Designing a nanobody against an Amycolatopsis FHA domain-containing protein

The target, an FHA domain-containing protein from Amycolatopsis: MDGAGRARLRELPAAGRLVIGRDAGADVALRHDGAASRSHAEITVGADGHVLADLGSRNGTFHNGERVGEPVPLSPGDLIRCGDTVLAVTSGGTPVSAVDGTTRS

The starting binder, a nanobody of 118 residues: QVKLEESGGGLVQAGGSLRLSCAASGRTFSIILMGWFRQTPGKERELVAAIFRRDGYTHYADSVKGRFTISRDNAKSTVYLQMNSLKPEDTAVYYCAAPLKGRPGFYWGPGTQVTVSS

The two are predicted to dock like this:
């Protein structure tokens, strides 16, 4: 089953945090992604906009193909990979998209 | 520092096929991901497919899985999008993209029009 729509990074709630992970309680749930951690990554609102951070994930979080060590800023169109899921960051009224897909060979 | 140039777009009948190419030039050794996005008037660009250099991982939007294949020619810094079983809904400008190094955002090509007639 596909995930939700694209992220609304400019419209994060007052708490300013989206948790991405396999856990059912995550704001962006990756329930069918066995390579994703339960609490995998987060997007928070900082002084300079939206920031992506890895939450100690088993397989790492990748921003535009680079492994996230320290928190990194996001721009619309950026790609976030958690496990076998790729999320595209959006600037509009579309929720975060969880798009599952793997063709590695 | 990186220049991307798409080719291969055009007009095709539904059910047909097209192959898009994206040639990268400049500092191409630093490119760790290349992707195809598409955009129709009035909508945001959407990811179609991406290929990761390090592990060869490929990713597809659900709407194109099983019909489109992204591939890379490592020797030529070129990425391809093979588009089969094309539908009118695939009509869009297709953009090749590669990430900026050390910062958010992408280098974009100028785009190539794909038009699928019924």
């Amino acid at each position: 089953m596909d995930g939700a729509g694209r992220a609304r990074l400019r419209e994060l709630p007052a708490a300013g945090r989206l948790v991405i992970g396999r856990d059912a309680g995550a704001d962006v749930a990756l329930r069918h992604d066995g390579a994703a951690s339960r609490s995998h990554a987060e997007i928070t609102v900082g002084a300079d906009g939206h920031v992506l951070a890895d939450l100690g994930s088993r397989n790492g979080t990748f921003h535009n193909g680079e492994r996230v060590g320290e928190p990194v800023p996001l721009s619309p169109g950026d790609l976030i990979r958690c496990g076998d899921t790729v999320l595209a960051v959006t600037s509009g009224g579309t929720p975060v998209s969880a798009v599952d897909g793997t063709t590695r060979s | 520092q990186v220049k991307l140039e798409e080719s291969g777009g055009g007009l095709v009948q539904a059910g047909g096929s097209l192959r898009l190419s994206c040639a990268a030039s400049g500092r191409t050794f630093s490119i760790i991901l290349m992707g195809w996005f598409r955009q129709t008037p009035g909508k945001e660009r959407e990811l179609v497919a991406a290929i990761f250099r390090r592990d060869g991982y490929t990713h597809y939007a659900d709407s194109v899985k099983g019909r489109f294949t992204i591939s890379r020619d490592n020797a030529k810094s070129t990425v391809y999008l093979q588009m089969n079983s094309l539908k009118p809904e695939d009509t869009a400008v297709y953009y090749c993209a590669a990430p900026l190094k050390g910062r958010p955002g992408f280098y974009w090509g100028p785009g190539t029009q794909v038009t699928v007639s019924s």

The site spans the target's strand residues G77, D78, L79, R81, V86 and A88 and its loop residues F62, N64, G65, E66, D84, T90, S91 and G92. The nanobody meets it with its three CDR loops and part of its framework. Numbering runs sequentially along each chain and follows no antibody scheme. All structures and binding effects here are computed predictions, not laboratory measurements.

1. In the binder, I32 of CDR1 rests on the target's G65 and E66. In CDR2, F52 lies against the target's G65 and R81, and Y57 against R81 and D84, with a hydrogen bond to the D84 backbone. Is it correct that I32Y, F52Y and Y57L together outperform the starting design? No, they are predicted to underperform. The binder cannot be placed reliably, and no single replacement can be blamed. The starting design stays.

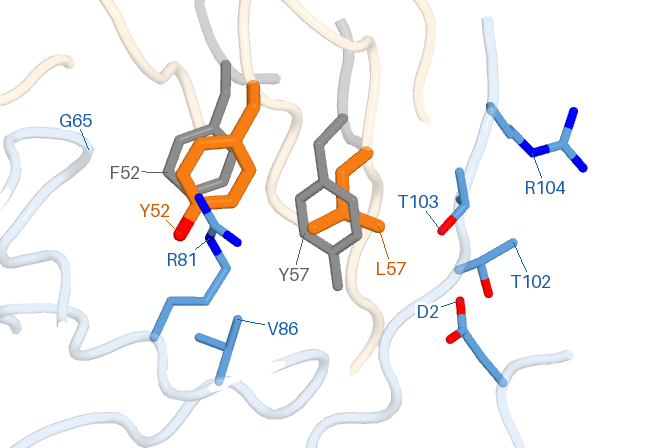
Y57L and F52Y, with target residues including G65, R81 and V86; old side chains are gray, new ones orange and the target's residues blue. Only one of the repeated predictions is pictured each time, with dashes for its possible hydrogen bonds; some don't hold up in repeat predictions, and the text doesn't count them.

2. The binder's G102, in CDR3, only grazes the target's E66. Does G102R leave binding unchanged? Yes, the prediction is about the same. The arginine hydrogen-bonds to E66 through its backbone, so its positive charge seems to add little. Glycine stays.

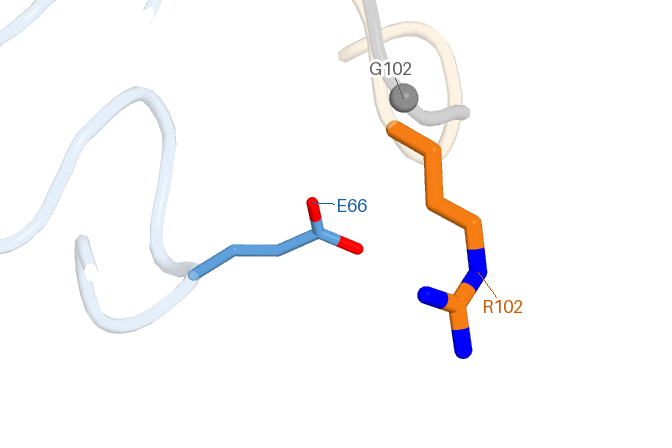
G102R, with the target's E66.

3. From that same glycine at the edge of the target's E66, does G102Y leave binding intact? No, it impairs predicted binding and is dropped. No dependable pose emerges. Since arginine is tolerated, the difficulty may be the rigid ring more than size alone.

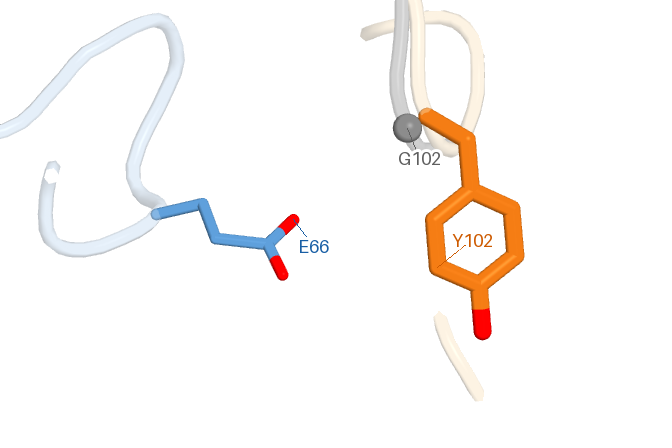
G102Y, with the target's E66.

4. The binder's I32 rests on the target's G65 and E66, its L33 on N64 and L79, and its P99, in CDR3, on N64. Would you call I32L, L33V and P99G together a gain or a loss? A predicted gain, and this becomes the best design so far. L32 keeps isoleucine's partners, V33 keeps N64 but leaves L79, and G99 only brushes N64. The pose shifts, and the binder's P104 lets go of the target's P73 and L74. Smaller residues at 33 and 99 may let the loops settle more comfortably, but the credit belongs to the set.

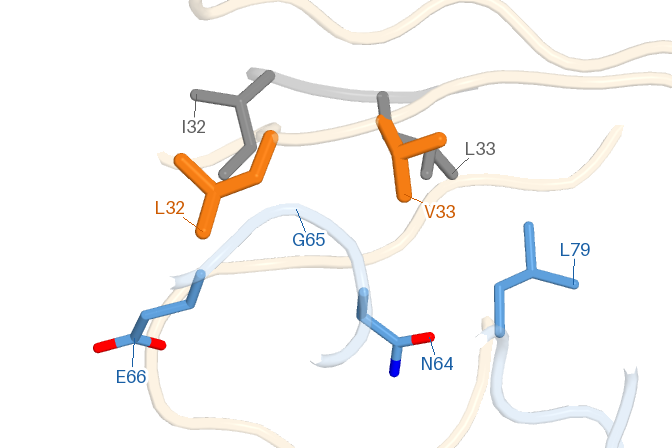
I32L and L33V, with the target's N64, G65, E66 and L79.

5. The binder's K101, in CDR3, makes slight contact with the target's E66. Is K101Y deleterious? Yes, predicted binding falls, so lysine stays. The complex has no trustworthy pose to inspect. A flexible, positive side chain may suit the neighbourhood of a glutamate better than a ring does.

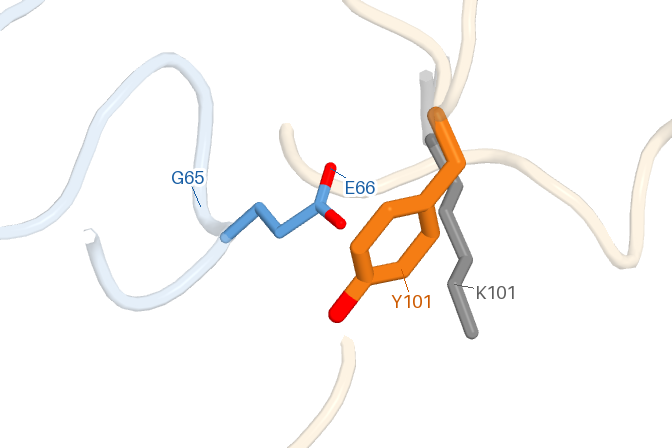
K101Y, laid onto the earlier design's pose, with the target's G65 and E66.

6. In the best design so far, R54 of CDR2 leans on the target's F62. Should we keep or toss R54G? Toss it, as predicted binding worsens. Glycine makes no lasting contact, the pose moves, and the binder's E44 loses a hydrogen bond to the backbone of the target's S91. Arginine's long side chain probably helps hold the binder's orientation.

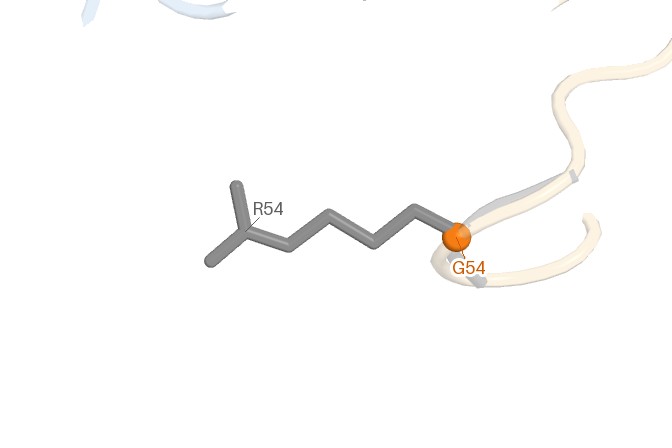
R54G, with the old binder laid onto the new pose and no target residue close enough to draw.

7. The binder's L32 lies over the target's G65 and E66. Is it correct that L32V outperforms the best design so far? No, it is predicted to underperform, and leucine stays. The binder's position becomes uncertain. Valine is also hydrophobic, but may be too short to cover this loop.

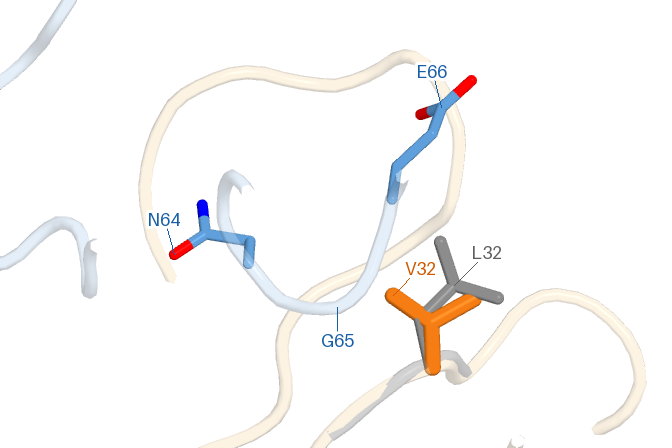
L32V, laid onto the earlier design's pose, with the target's N64, G65 and E66.

8. The binder's A50, in CDR2, just reaches the target's L79. Does A50D leave binding unchanged? No, predicted binding drops sharply, so alanine stays. No reliable pose is found. A carboxylate beside a leucine would likely give up water without finding a polar partner, so even a lightly touching position can be restrictive.

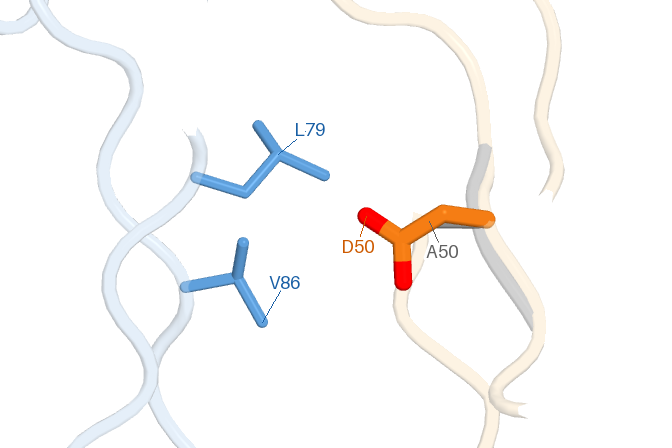
A50D, laid onto the earlier design's pose, with the target's L79 and V86.

9. The binder's Y57 sits against the target's R81 and D84 and hydrogen-bonds to the D84 backbone. Does Y57F leave binding intact? Yes, and it is predicted to improve it, making this the best design so far. The ring keeps both partners without the hydrogen bond. The pose shifts, and the backbone of the binder's G105 loses its bond to the target's D78. The ring appears to be the useful part, though lost bonds do not explain a gain.

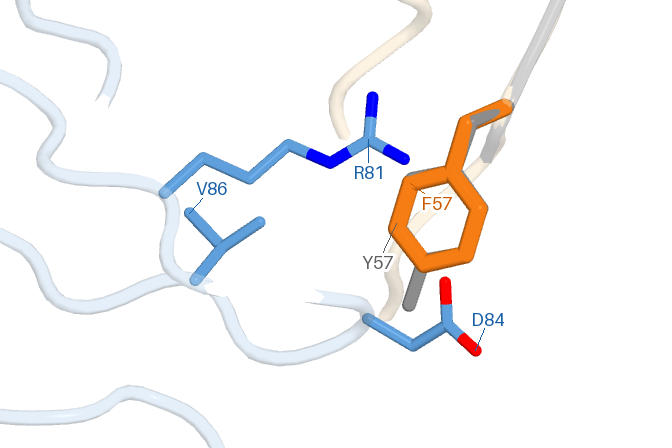
Y57F, with the old binder laid onto the new pose and the target's R81, D84 and V86.

10. The binder's L100, in CDR3, skims the target's E66. Would you expect a gain or a loss from L100R? The prediction is a wash, and leucine stays. Arginine finds no steady partner. In a shifted pose, the binder's P104 regains the target's P73 and L74, and its G105 backbone bonds to the target's N64, with no net benefit. A nearby glutamate evidently does not guarantee a salt bridge.

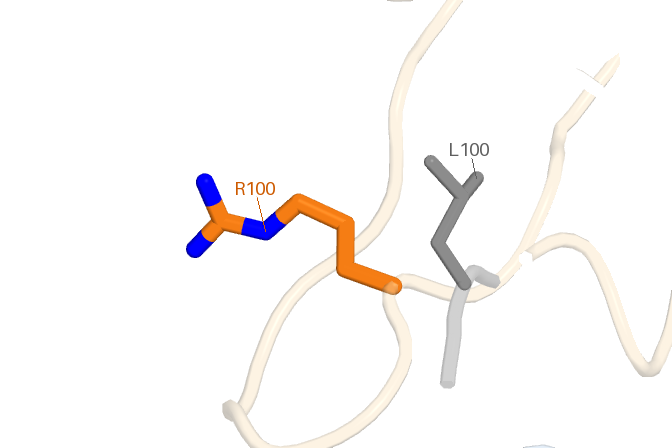
L100R, with no target residue close enough to draw.

11. The binder's F106, in CDR3, spreads across the target's N64, G77, D78 and L79. Is F106N deleterious? No, it is predicted to be neutral, and is not carried forward. Asparagine hydrogen-bonds to the backbone of the target's G77, while a change of pose brings the binder's L47 against the target's A88. These contacts may offset the lost ring, or the ring may contribute less than its footprint suggests.

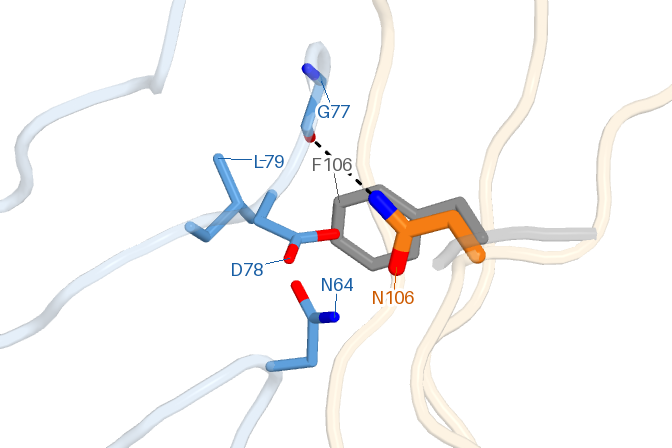
F106N, with the target's N64, G77, D78 and L79.

12. With F106 still covering the target's N64 and G77 to L79, should we keep or toss F106L? Keep it: predicted binding improves, giving a new best design so far. Leucine retains only the contact with N64. It may fit more easily than the ring while offering a nonpolar surface that asparagine lacks, although the contacts alone do not account for the improvement.

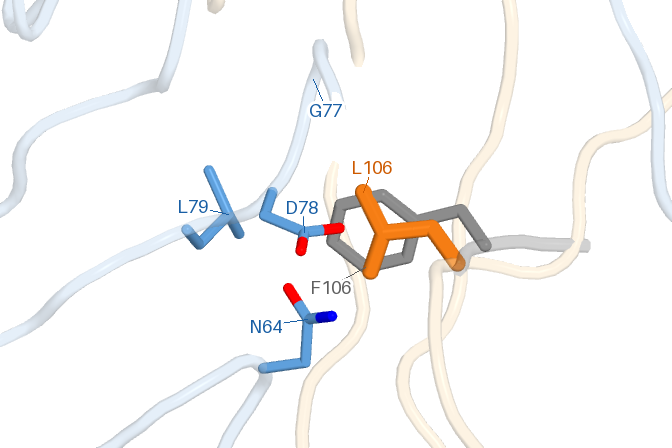
F106L, with the target's N64, G77, D78 and L79.

13. The binder's P104, in CDR3, now has no persistent contact with the target. Is it correct that P104A outperforms the best design so far? No, predicted performance is on par, and proline stays. Alanine's backbone hydrogen-bonds to the target's N64, but the extra loop flexibility may cancel any benefit.

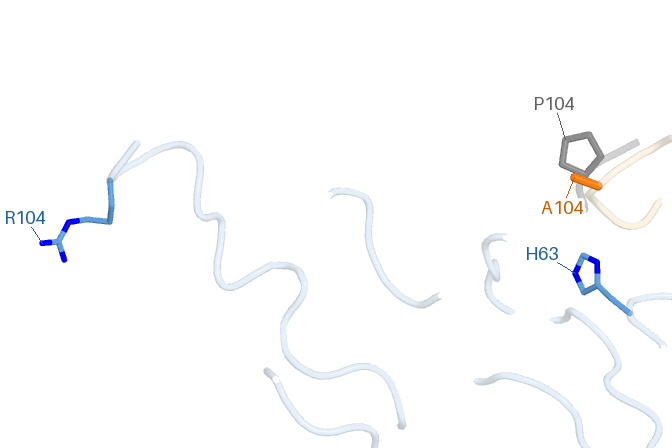
P104A, with the target's H63 and R104.

14. The binder's L100 now lightly touches the target's N64 and E66. Does L100F leave binding unchanged? Yes, the prediction hardly moves, and leucine stays again. Phenylalanine merely grazes E66. Together with the arginine result, this suggests a tolerant position at the rim of the interface.

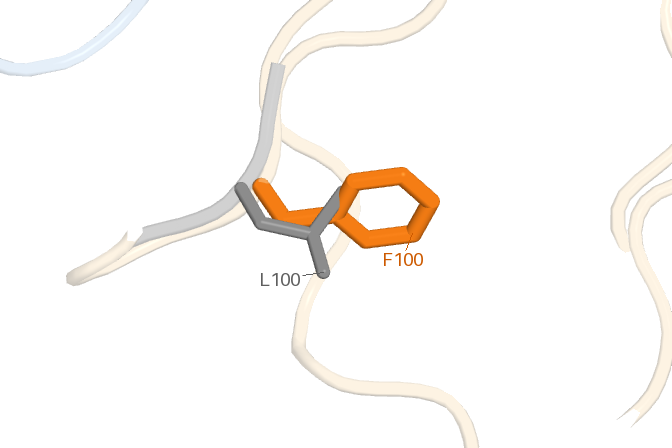
L100F, with no target residue close enough to draw.

15. The binder's V33 rests on the target's N64 and G65, its G102 backbone bonds to E66, and its L106 lies against N64. Do V33G, G102R and L106G together leave binding intact? No, they severely impair predicted binding and are discarded. No credible pose remains. G102R alone was neutral in the starting design, so suspicion falls on stripping the side chains around the target's N64, but neither glycine replacement is tested alone.

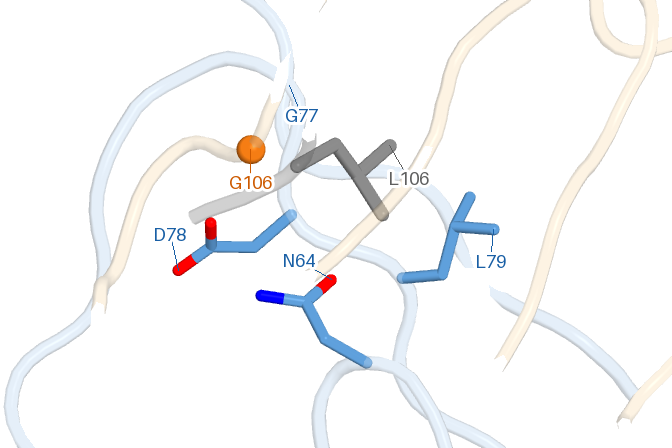
L106G, with the target's N64, G77, D78 and L79.

16. The binder's D55, in CDR2, forms a salt bridge with the target's R81. Would you judge D55S a gain or a loss? It is a large predicted loss, so aspartate stays. Serine scarcely reaches R81. The pose shifts and the binder's G105 backbone bonds to the target's N64, but this does not compensate. The charge pair is probably an anchor that a short, neutral side chain cannot replace.

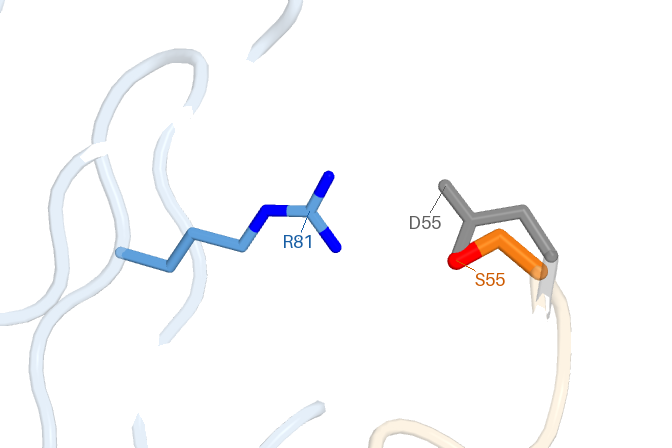
D55S, with the target's R81.

17. The binder's H59, in CDR2, sits on the target's V86. Is H59W deleterious? No, its predicted effect is neutral, and histidine stays. Tryptophan rests on the same valine, which suggests there is room for a larger ring but little to gain from it.

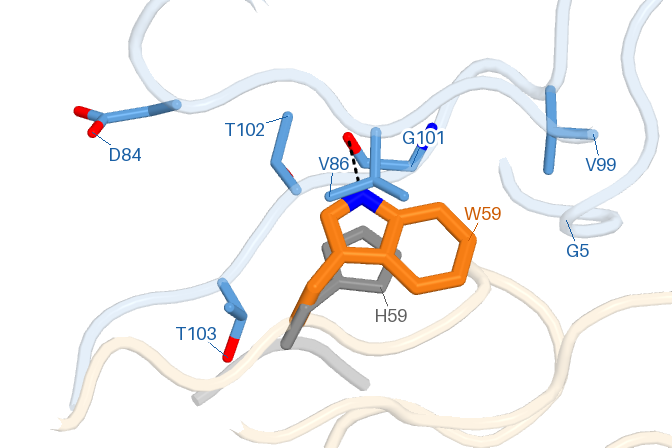
H59W, with target residues including D84 and V86.

The best design overall is design 12, which carries I32L, L33V, Y57F, P99G and F106L. It is predicted to bind far better than the start, with moderate confidence in the modelled interface.

Its sequence: QVKLEESGGGLVQAGGSLRLSCAASGRTFSILVMGWFRQTPGKERELVAAIFRRDGFTHYADSVKGRFTISRDNAKSTVYLQMNSLKPEDTAVYYCAAGLKGRPGLYWGPGTQVTVSS

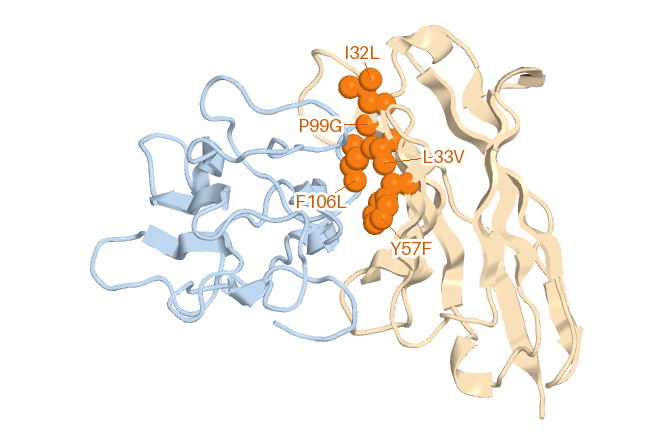
The whole final complex, with the target pale blue, the binder pale orange and the side chains that differ from the start as orange spheres.

What does this target want from a binder? Around its R81, the predictions favor a negative charge at binder position 55, flanked by phenylalanines at 52 and 57, with no need for a hydroxyl at 57. They favor keeping the binder's R54 against the target's F62, even though it lies close to the like charge of R81. Over the target's N64 to E66 loop, they favor medium aliphatic side chains: leucine at 32 and 106, and valine at 33, which arrives together with L32 and G99.

The nanobody's framework completes the modelled interface, with F37 and L47 against the target's L79 and E44 hydrogen-bonded to its S91 and G92, though none of these three is varied. Binder positions 59, 100 and 104 accept the replacements tried without a predicted benefit.

The predictions argue against aspartate at binder position 50, tyrosine at 101 or 102, shortening 32 or 54, removing the charge at 55, and the combined replacement that leaves glycine at both 33 and 106. Overall, they favor a secure charge pair and well-fitted nonpolar side chains over simply adding contacts.